# Nanobody design against the RQC P-site tRNA stabilizing factor

The target was the RQC P-site tRNA stabilizing factor from an unclassified Nitrospirota bacterium, or possibly one domain of it. The modelled site spanned helices, strands and loops, and mixed hydrophobic side chains with charged ones, mostly basic.

Target sequence: MRLDLFLKTARLVKRRVVAQSLCEAGRVLVNGREARSSREIRTGDRIAVHYAARTVDIEVLIVPERPGRMNSPDLYRVLSETRVSGGEEPWKRSPS

Starting nanobody: QVQLVESGGGLVQAGGSLRLSCTASGYPFVLLTMAWYRQAPGKERELVAAIRTNGGTDYADSVKGRFTISRDNTKNTVSLQMDSLKPEDTAVYYCNAYVSFDPRGSEEHFWGQGTQVTVSS

Computed backbone of the complex, before any changes:
């Protein structure tokens, strides 16, 4: 299952296009590395989502064969949720 | 930690123009919905204009045809061009950024400090 579809199916984002935008902006890490929205997700993968005011780290428990077949809380467990500090970002962006 | 810095407020005569600007930092600008709100003395804060990530815009009825919101994703700025200003437009104008794509959380809003716009008759 693609990363963008997994994030929507797990209800970590509201829409698949939001997941794609977050991935393009470097706001989604898989196993500590920035990941493309097309990345294949597997059980045991660790996903970090950098929202505007918080970061959520999860471990993938189940990758469903079809979207919406299982409840979203059953697909992953939360490893941590933290508020975003003024610390270093996982990507580099030059202001113009 | 989205930070918003506003500029461009001031005093202008009725019928004049002003351009407000707001620079965002601390989150990828292309993911932010940007807006301008205003609050006149004795009134509640009201939406003036909003611009979504896809460029779609909304305006309060009272400013349609006079105000134009725009964004520049290369400069991380949102602007409000205010033409044909009226004394009723006198208010503190606030830059707002928000995101609503985490279904497990509420909408997240971030506010600037505000900039005074005064329109004299």
């Amino acid at each position: 299952m693609r990363l963008d579809l997994f994030l929507k199916t797990a209800r970590l984002v509201k829409r698949r296009v939001v997941a794609q935008s977050l991935c393009e902006a470097g706001r989604v890490l898989v196993n500590g590395r920035e990941a493309r929205s097309s990345r294949e997700i597997r059980t045991g993968d660790r996903i970090a989502v950098h929202y505007a005011a918080r970061t959520v780290d999860i471990e993938v428990l189940i990758v469903p064969e079809r979207p919406g077949r299982m409840n979203s809380p059953d697909l992953y467990r939360v490893l941590s949720e933290t508020r975003v500090s003024g610390g270093e970002e996982p990507w580099k962006r030059s202001p113009s | 930690q989205v930070q918003l810095v506003e500029s461009g407020g001031g005093l202008v005569q009725a019928g004049g123009s002003l351009r407000l600007s707001c620079t965002a930092s601390g989150y990828p600008f292309v993911l932010l919905t940007m807006a301008w709100y205003r609050q006149a003395p004795g009134k509640e804060r009201e939406l003036v204009a909003a611009i979504r990530t896809n460029g779609g815009t909304d305006y309060a009825d009272s400013v349609k045809g006079r105000f134009t919101i725009s964004r520049d994703n290369t400069k991380n700025t949102v602007s409000l061009q205010m033409d044909s200003l009226k004394p009723e437009d006198t208010a503190v104008y606030y830059c707002n950024a928000y995101v609503s794509f985490d279904p497990r959380g509420s909408e997240e809003h971030f506010w600037g400090q505000g900039t005074q716009v005064t329109v004299s008759s």

All structures and outcomes here were computed, and no affinity measurement supports them. Each variant was made from the best design so far, called the reference, and compared with it. Numbering is sequential along each chain and follows no antibody scheme. Target residues are labelled as such, and all others belong to the nanobody.

## 1. Position 104 in CDR3

Substituting R to N at position 104 was predicted to diminish binding. A long, positively charged side chain gave way to a short, neutral amide. Neither the starting design nor the variant could be placed reliably on the target, so no contact explained the difference. The starting design remained the reference.

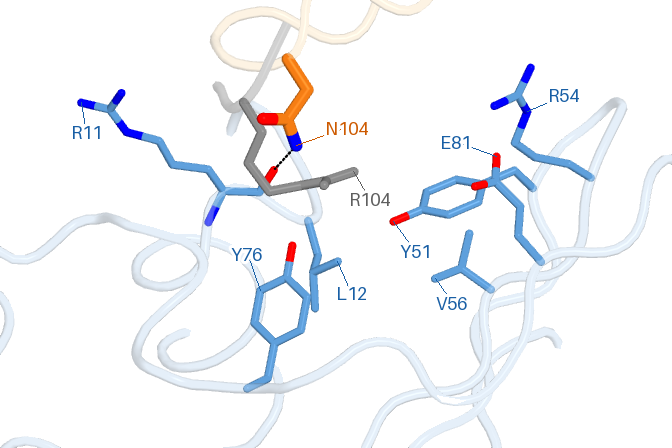
R to N at position 104 near target R54, Y76 and E81, with the old side chain gray, the new one orange and target residues blue. Only one of the repeated predictions is pictured each time, with dashes for its possible hydrogen bonds; a bond that most other predictions lack is treated as absent in the text.

## 2. Positions 29 and 104 in CDR1 and CDR3

Together, F to V at position 29 and R to P at position 104 were computed to be unfavorable. The pair removed an aromatic ring and a charge and restricted the CDR3 backbone. The binding geometry stayed uncertain, leaving the cause unknown, and neither substitution was kept.

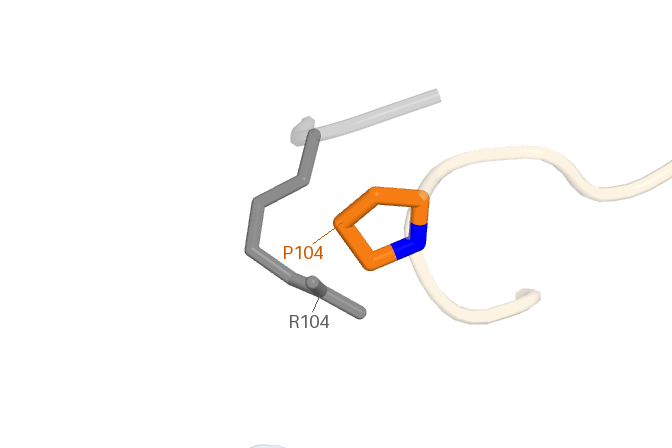
R to P at position 104, with the old binder laid onto the new pose and no target residue close enough to draw.

## 3. Positions 56 and 101 in CDR2 and CDR3

Combining G to E at position 56 with F to T at position 101 was predicted to boost binding. The nanobody now had a well-defined pose, in which T101 rested against target V18 and E56 made no consistent contact. A smaller, more polar residue at 101 may have let CDR3 settle onto the target, although the two effects were not separated. Both substitutions entered the reference.

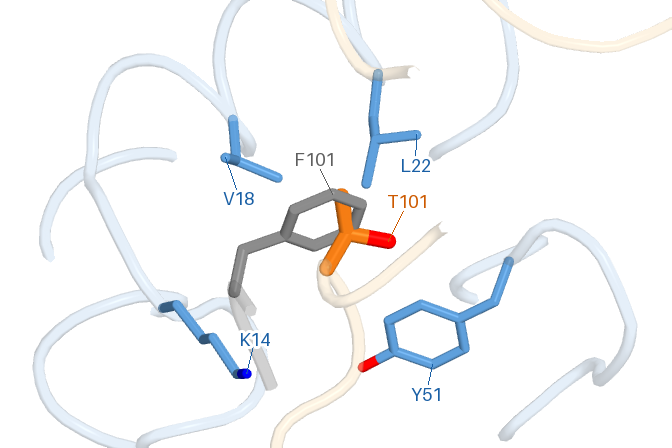
F to T at position 101, with target K14, V18, L22 and Y51.

## 4. Position 101 in CDR3

The substitution T to D at position 101 was computed to be strongly favorable. The pose shifted: where T101 had touched target V18, D101 lay against target Y51 and hydrogen bonded to the backbone of target A52. Elsewhere, S100 bonded to target K14 through its side chain instead of its backbone, Y27 left target Y51, and R104 moved away from the like charge of target R54.

A short carboxylate is a good acceptor for a backbone amide, and this bond plausibly anchored the loop, though the rearrangement may also have contributed. D101 was carried forward.

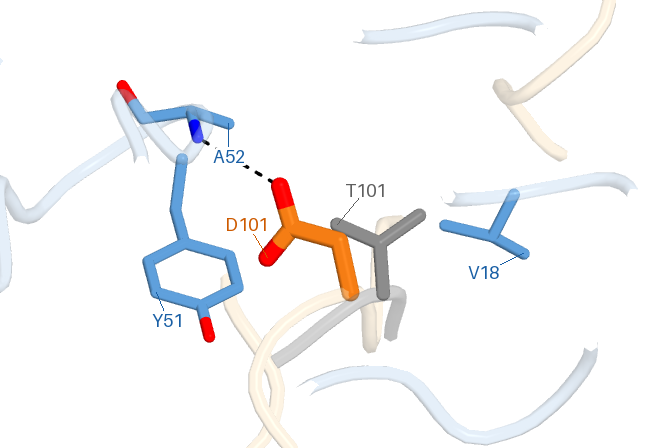
T to D at position 101, with target V18, Y51 and A52.

## 5. Position 101 in CDR3

Changing D to W at position 101 was predicted to diminish binding sharply. Aspartate had engaged target Y51 and A52, whereas the tryptophan variant had no dependable pose. The bulky indole cannot accept a hydrogen bond as a carboxylate does, and it may also have been hard to accommodate. The reference kept D101.

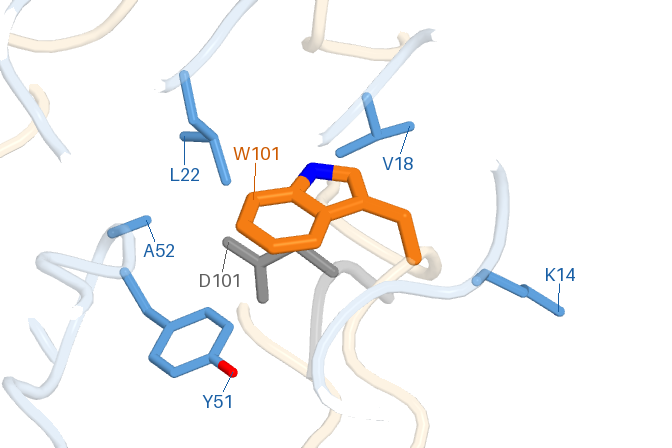
D to W at position 101, with target K14, V18, L22, Y51 and A52.

## 6. Position 103 in CDR3

The variant with P to M at position 103 was computed to be highly unfavorable. P103 had nestled against target R11, L12, V13 and K14, but methionine reached only target R11 and K14. D101 also left target Y51 and A52 for target V18, while Y27 returned to target Y51 and the S100 backbone bonded to target K14.

Proline's compact ring probably both fitted the hydrophobic middle of this target loop and held CDR3 in a shape that positioned D101. It was retained.

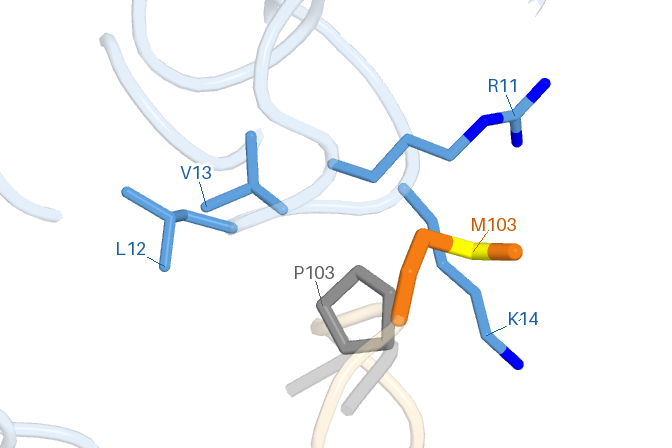
P to M at position 103, with target R11, L12, V13 and K14.

## 7. Positions 101 and 110 in CDR3

Pairing D to F at position 101 with F to Y at position 110 was predicted to diminish binding greatly. In the reference, D101 had bonded to the backbone of target A52 and F110 had leaned on the same residue. The variant could not be placed with confidence. Losing aspartate was a likely cause, given the tryptophan result, but the added hydroxyl at 110 was not assessed alone. Both substitutions were dropped.

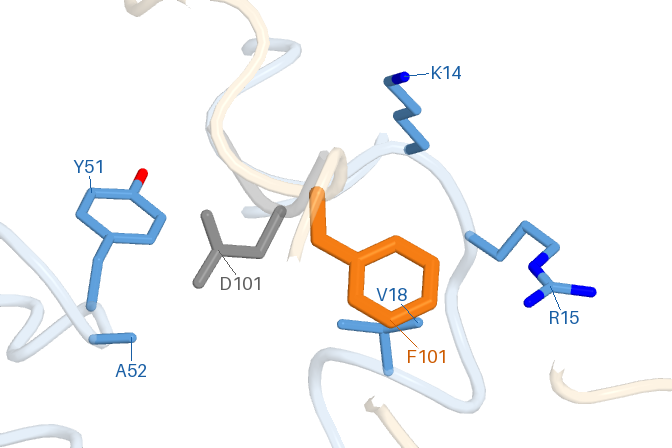
D to F at position 101, with target K14, R15, V18, Y51 and A52.

## 8. Position 101 in CDR3

Substituting D to M at position 101 was computed to be very unfavorable. The defined contacts with target Y51 and A52 gave way to an uncertain pose. Methionine is flexible and slimmer than an aromatic ring, which suggested that the missing polar group mattered as well as bulk. The reference was unchanged.

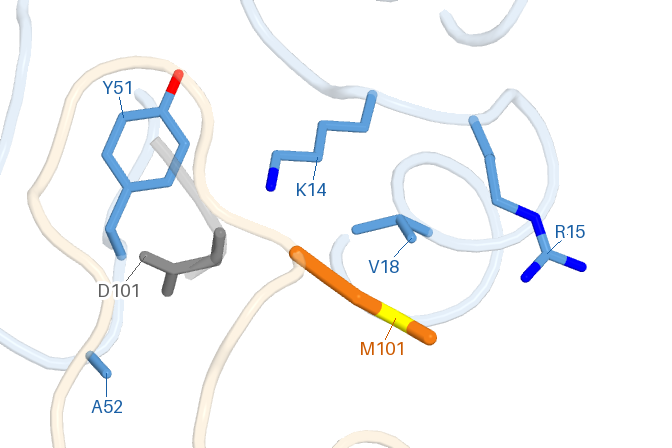
D to M at position 101, with target K14, R15, V18, Y51 and A52.

## 9. Positions 26 and 27 in CDR1

A variant carrying G to E at position 26 and Y to Q at position 27 was predicted to diminish binding substantially. Position 26 kept its backbone hydrogen bond to target R27. Y27 had lain against target L22, R27 and A52; glutamine kept only the last of these and bonded to the backbone of target Y51. Elsewhere, Q1 gained a backbone bond to target A52, F110 met target A53, R104 approached target R54, and P103 lost target R11.

The new hydrogen bonds apparently did not make up for the lost aromatic packing, although a cost from replacing glycine could not be excluded. Neither substitution was adopted.

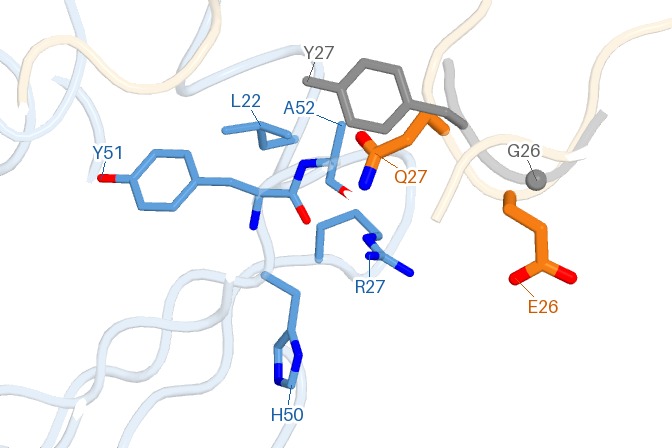
Y to Q at position 27 and G to E at position 26, with target L22, R27, H50, Y51 and A52.

## 10. Positions 28 and 102 in CDR1 and CDR3

The combination of P to V at position 28 and D to T at position 102 was computed to be unfavorable. P28 had sat against target A25, whereas valine only grazed that area. D102 had contacted target Y51 and formed a salt bridge with target R54, whereas neutral threonine merely brushed target K14 and Y51.

D101 exchanged its contacts with target Y51 and A52 for a salt bridge to target R15. Y27 regained target Y51, and the bond from S100 to target K14 reverted to the backbone. Looser packing, the lost charge pair or the displaced D101 could each have contributed. The reference stood.

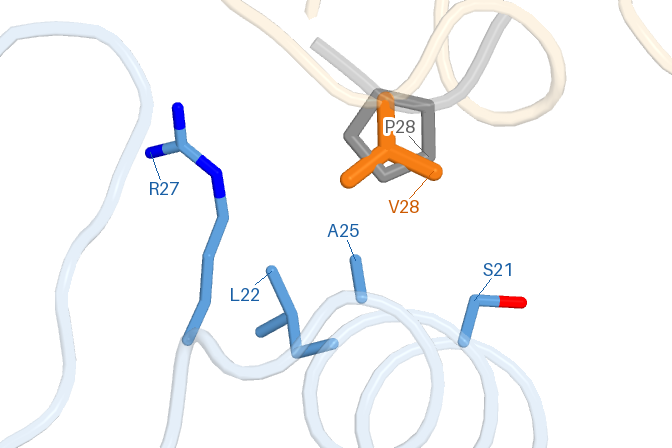
P to V at position 28, with target S21, L22, A25 and R27.

## 11. Position 100 in CDR3

Changing S to Y at position 100 was predicted to boost binding. Serine's hydrogen bond to target K14 was replaced by tyrosine packing against that residue, and P103 lost touch with target R11. An aromatic ring can lie along the aliphatic part of a lysine, but these contacts did not establish that this produced the gain. Y100 joined E56 and D101 in the reference.

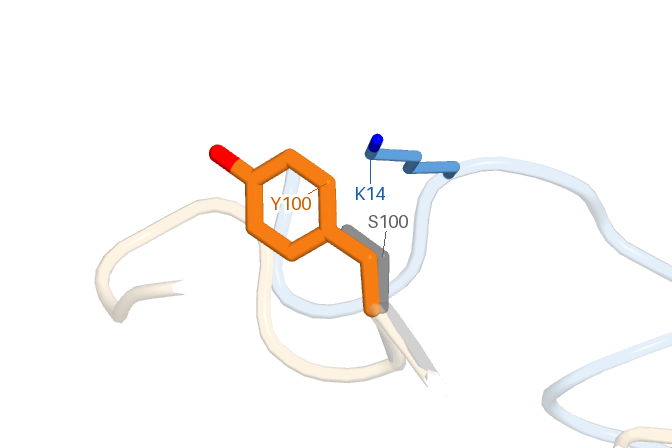
S to Y at position 100, with target K14.

## 12. Position 109 in CDR3

The substitution H to T at position 109 left predicted binding essentially unchanged. Neither side chain had a lasting contact with the target. P103 regained target R11, while framework Y94 lost target P90 and framework W111 lost target P90 and W91. That suggested these framework contacts contributed little, or that their loss was offset. H109 stayed.

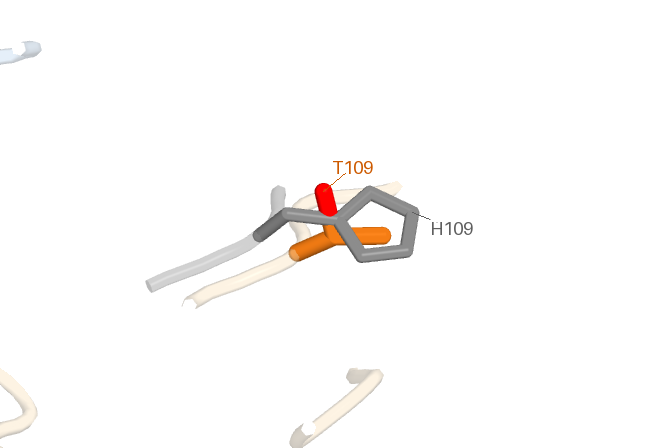
H to T at position 109, with no target residue near enough to be shown.

## 13. Position 102 in CDR3

Exchanging D to L at position 102 was computed to be strongly unfavorable. Aspartate had rested on target Y51 and paired with target R54, but with leucine no reliable pose emerged. A hydrophobic side chain offers arginine neither an opposite charge nor a hydrogen bond acceptor, which probably accounted for the loss. This agreed with the earlier threonine variant, which also lacked the salt bridge. D102 was kept.

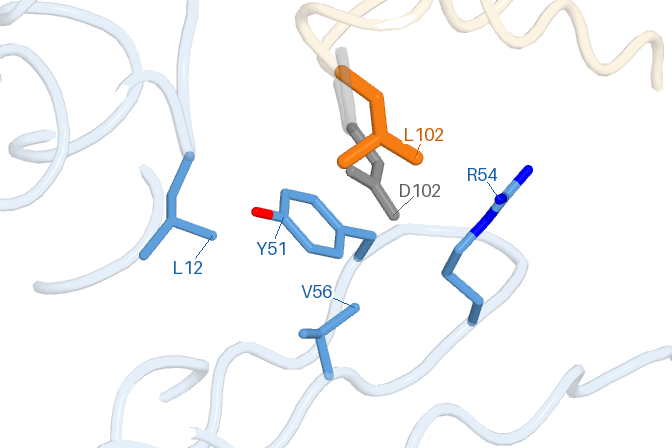
D to L at position 102, with target L12, Y51, R54 and V56.

## 14. Position 30 in CDR1

Substituting V to Q at position 30 was computed to be roughly neutral. Both residues made only glancing contact with target S21. The position appeared to lie at the rim of the interface, where a small hydrophobic group and a longer polar one served about equally well. The reference retained V30.

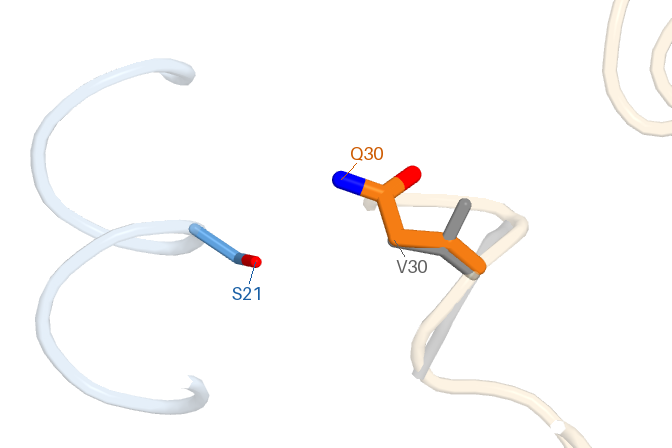
V to Q at position 30, with target S21.

## 15. Position 27 in CDR1

The change Y to I at position 27 was predicted to diminish binding severely. Isoleucine still touched target A52 but no longer reached target L22 or R27, the same packing that glutamine had lost. Hydrophobicity alone therefore seemed insufficient, and the length and flat face of tyrosine were probably needed to span this patch. Y27 remained.

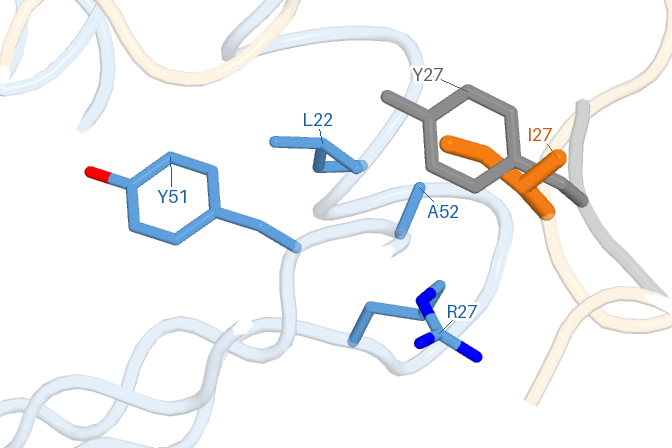
Y to I at position 27, with target L22, R27, Y51 and A52.

## 16. Position 101 in CDR3

A variant with D to L at position 101 was computed to be highly unfavorable. In place of aspartate's hold on target Y51 and the backbone of target A52, there was no trustworthy pose. Leucine branches much as aspartate does but is nonpolar, which strengthened the inference that polarity and hydrogen bonding mattered here. The substitution was not kept.

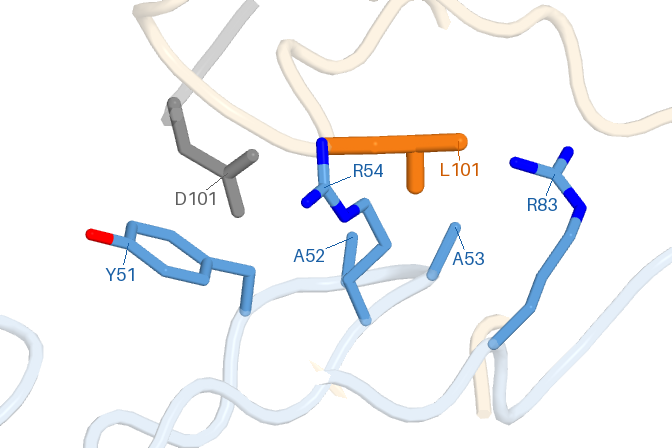
D to L at position 101, with the variant laid onto the earlier design's pose beside target Y51, A52, A53, R54 and R83.

## 17. Position 100 in CDR3

With Y to K at position 100, predicted binding stayed about the same. Tyrosine's packing against target K14 disappeared, and lysine found no stable partner. That packing was thus apparently dispensable, and the contacts did not explain why lysine matched tyrosine when serine had not. Y100 remained in the reference.

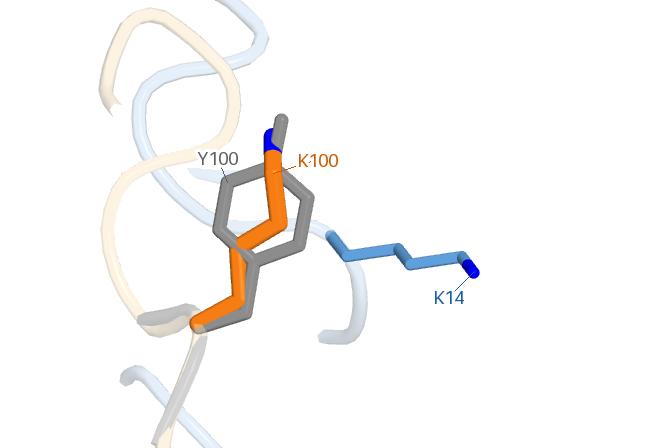
Y to K at position 100, with target K14.

## The final design

The best design was variant 11, which carried G to E at position 56, S to Y at position 100 and F to D at position 101. Together these were predicted to boost binding greatly over the starting nanobody, and the interface was modelled with confidence.

Final sequence: QVQLVESGGGLVQAGGSLRLSCTASGYPFVLLTMAWYRQAPGKERELVAAIRTNGETDYADSVKGRFTISRDNTKNTVSLQMDSLKPEDTAVYYCNAYVYDDPRGSEEHFWGQGTQVTVSS

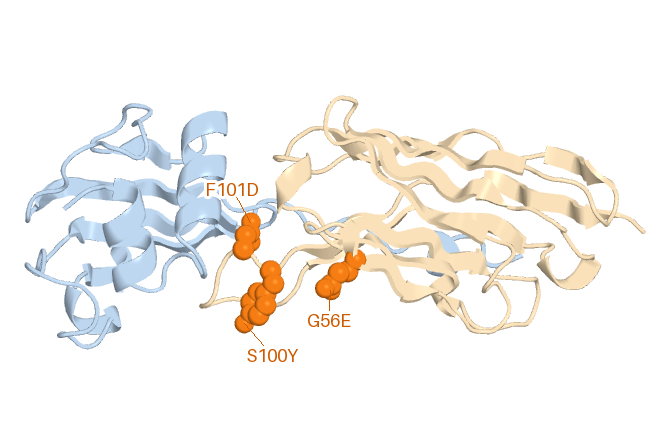
The whole final complex, with the target pale blue, the nanobody pale orange and the side chains that differ from the start as orange spheres.

## What this target wants from a binder

The predictions favored an interface built on D101, D102 and P103 in CDR3 and Y27 in CDR1. Position 101 did best with a short hydrogen bond acceptor that could lie against target Y51 and reach the backbone of target A52. Position 102 favored an acid opposite target R54, and position 103 a compact, rigid proline against target L12, V13 and K14. At position 27, the preference was for an aromatic side chain spanning target L22, R27 and A52.

Around this core, P28 and L31 met the target helix running from V18 to A25, and F110 touched target A52. E108 paired with target R83, and R104 paired with target E81 despite lying near target R54. The value of these contacts was not isolated in the final pose. Position 100 favored tyrosine over serine but accepted lysine equally well, and positions 30 and 109 tolerated the substitutions tried. E56 was carried along without a demonstrated role.

The predictions argued most strongly against hydrophobic residues at 101 or 102, against trading the proline at 103 for a flexible chain, and against removing the ring at 27. Although the site offered hydrophobic surface, the models favored keeping short acidic side chains where CDR3 met the target's backbone and arginine.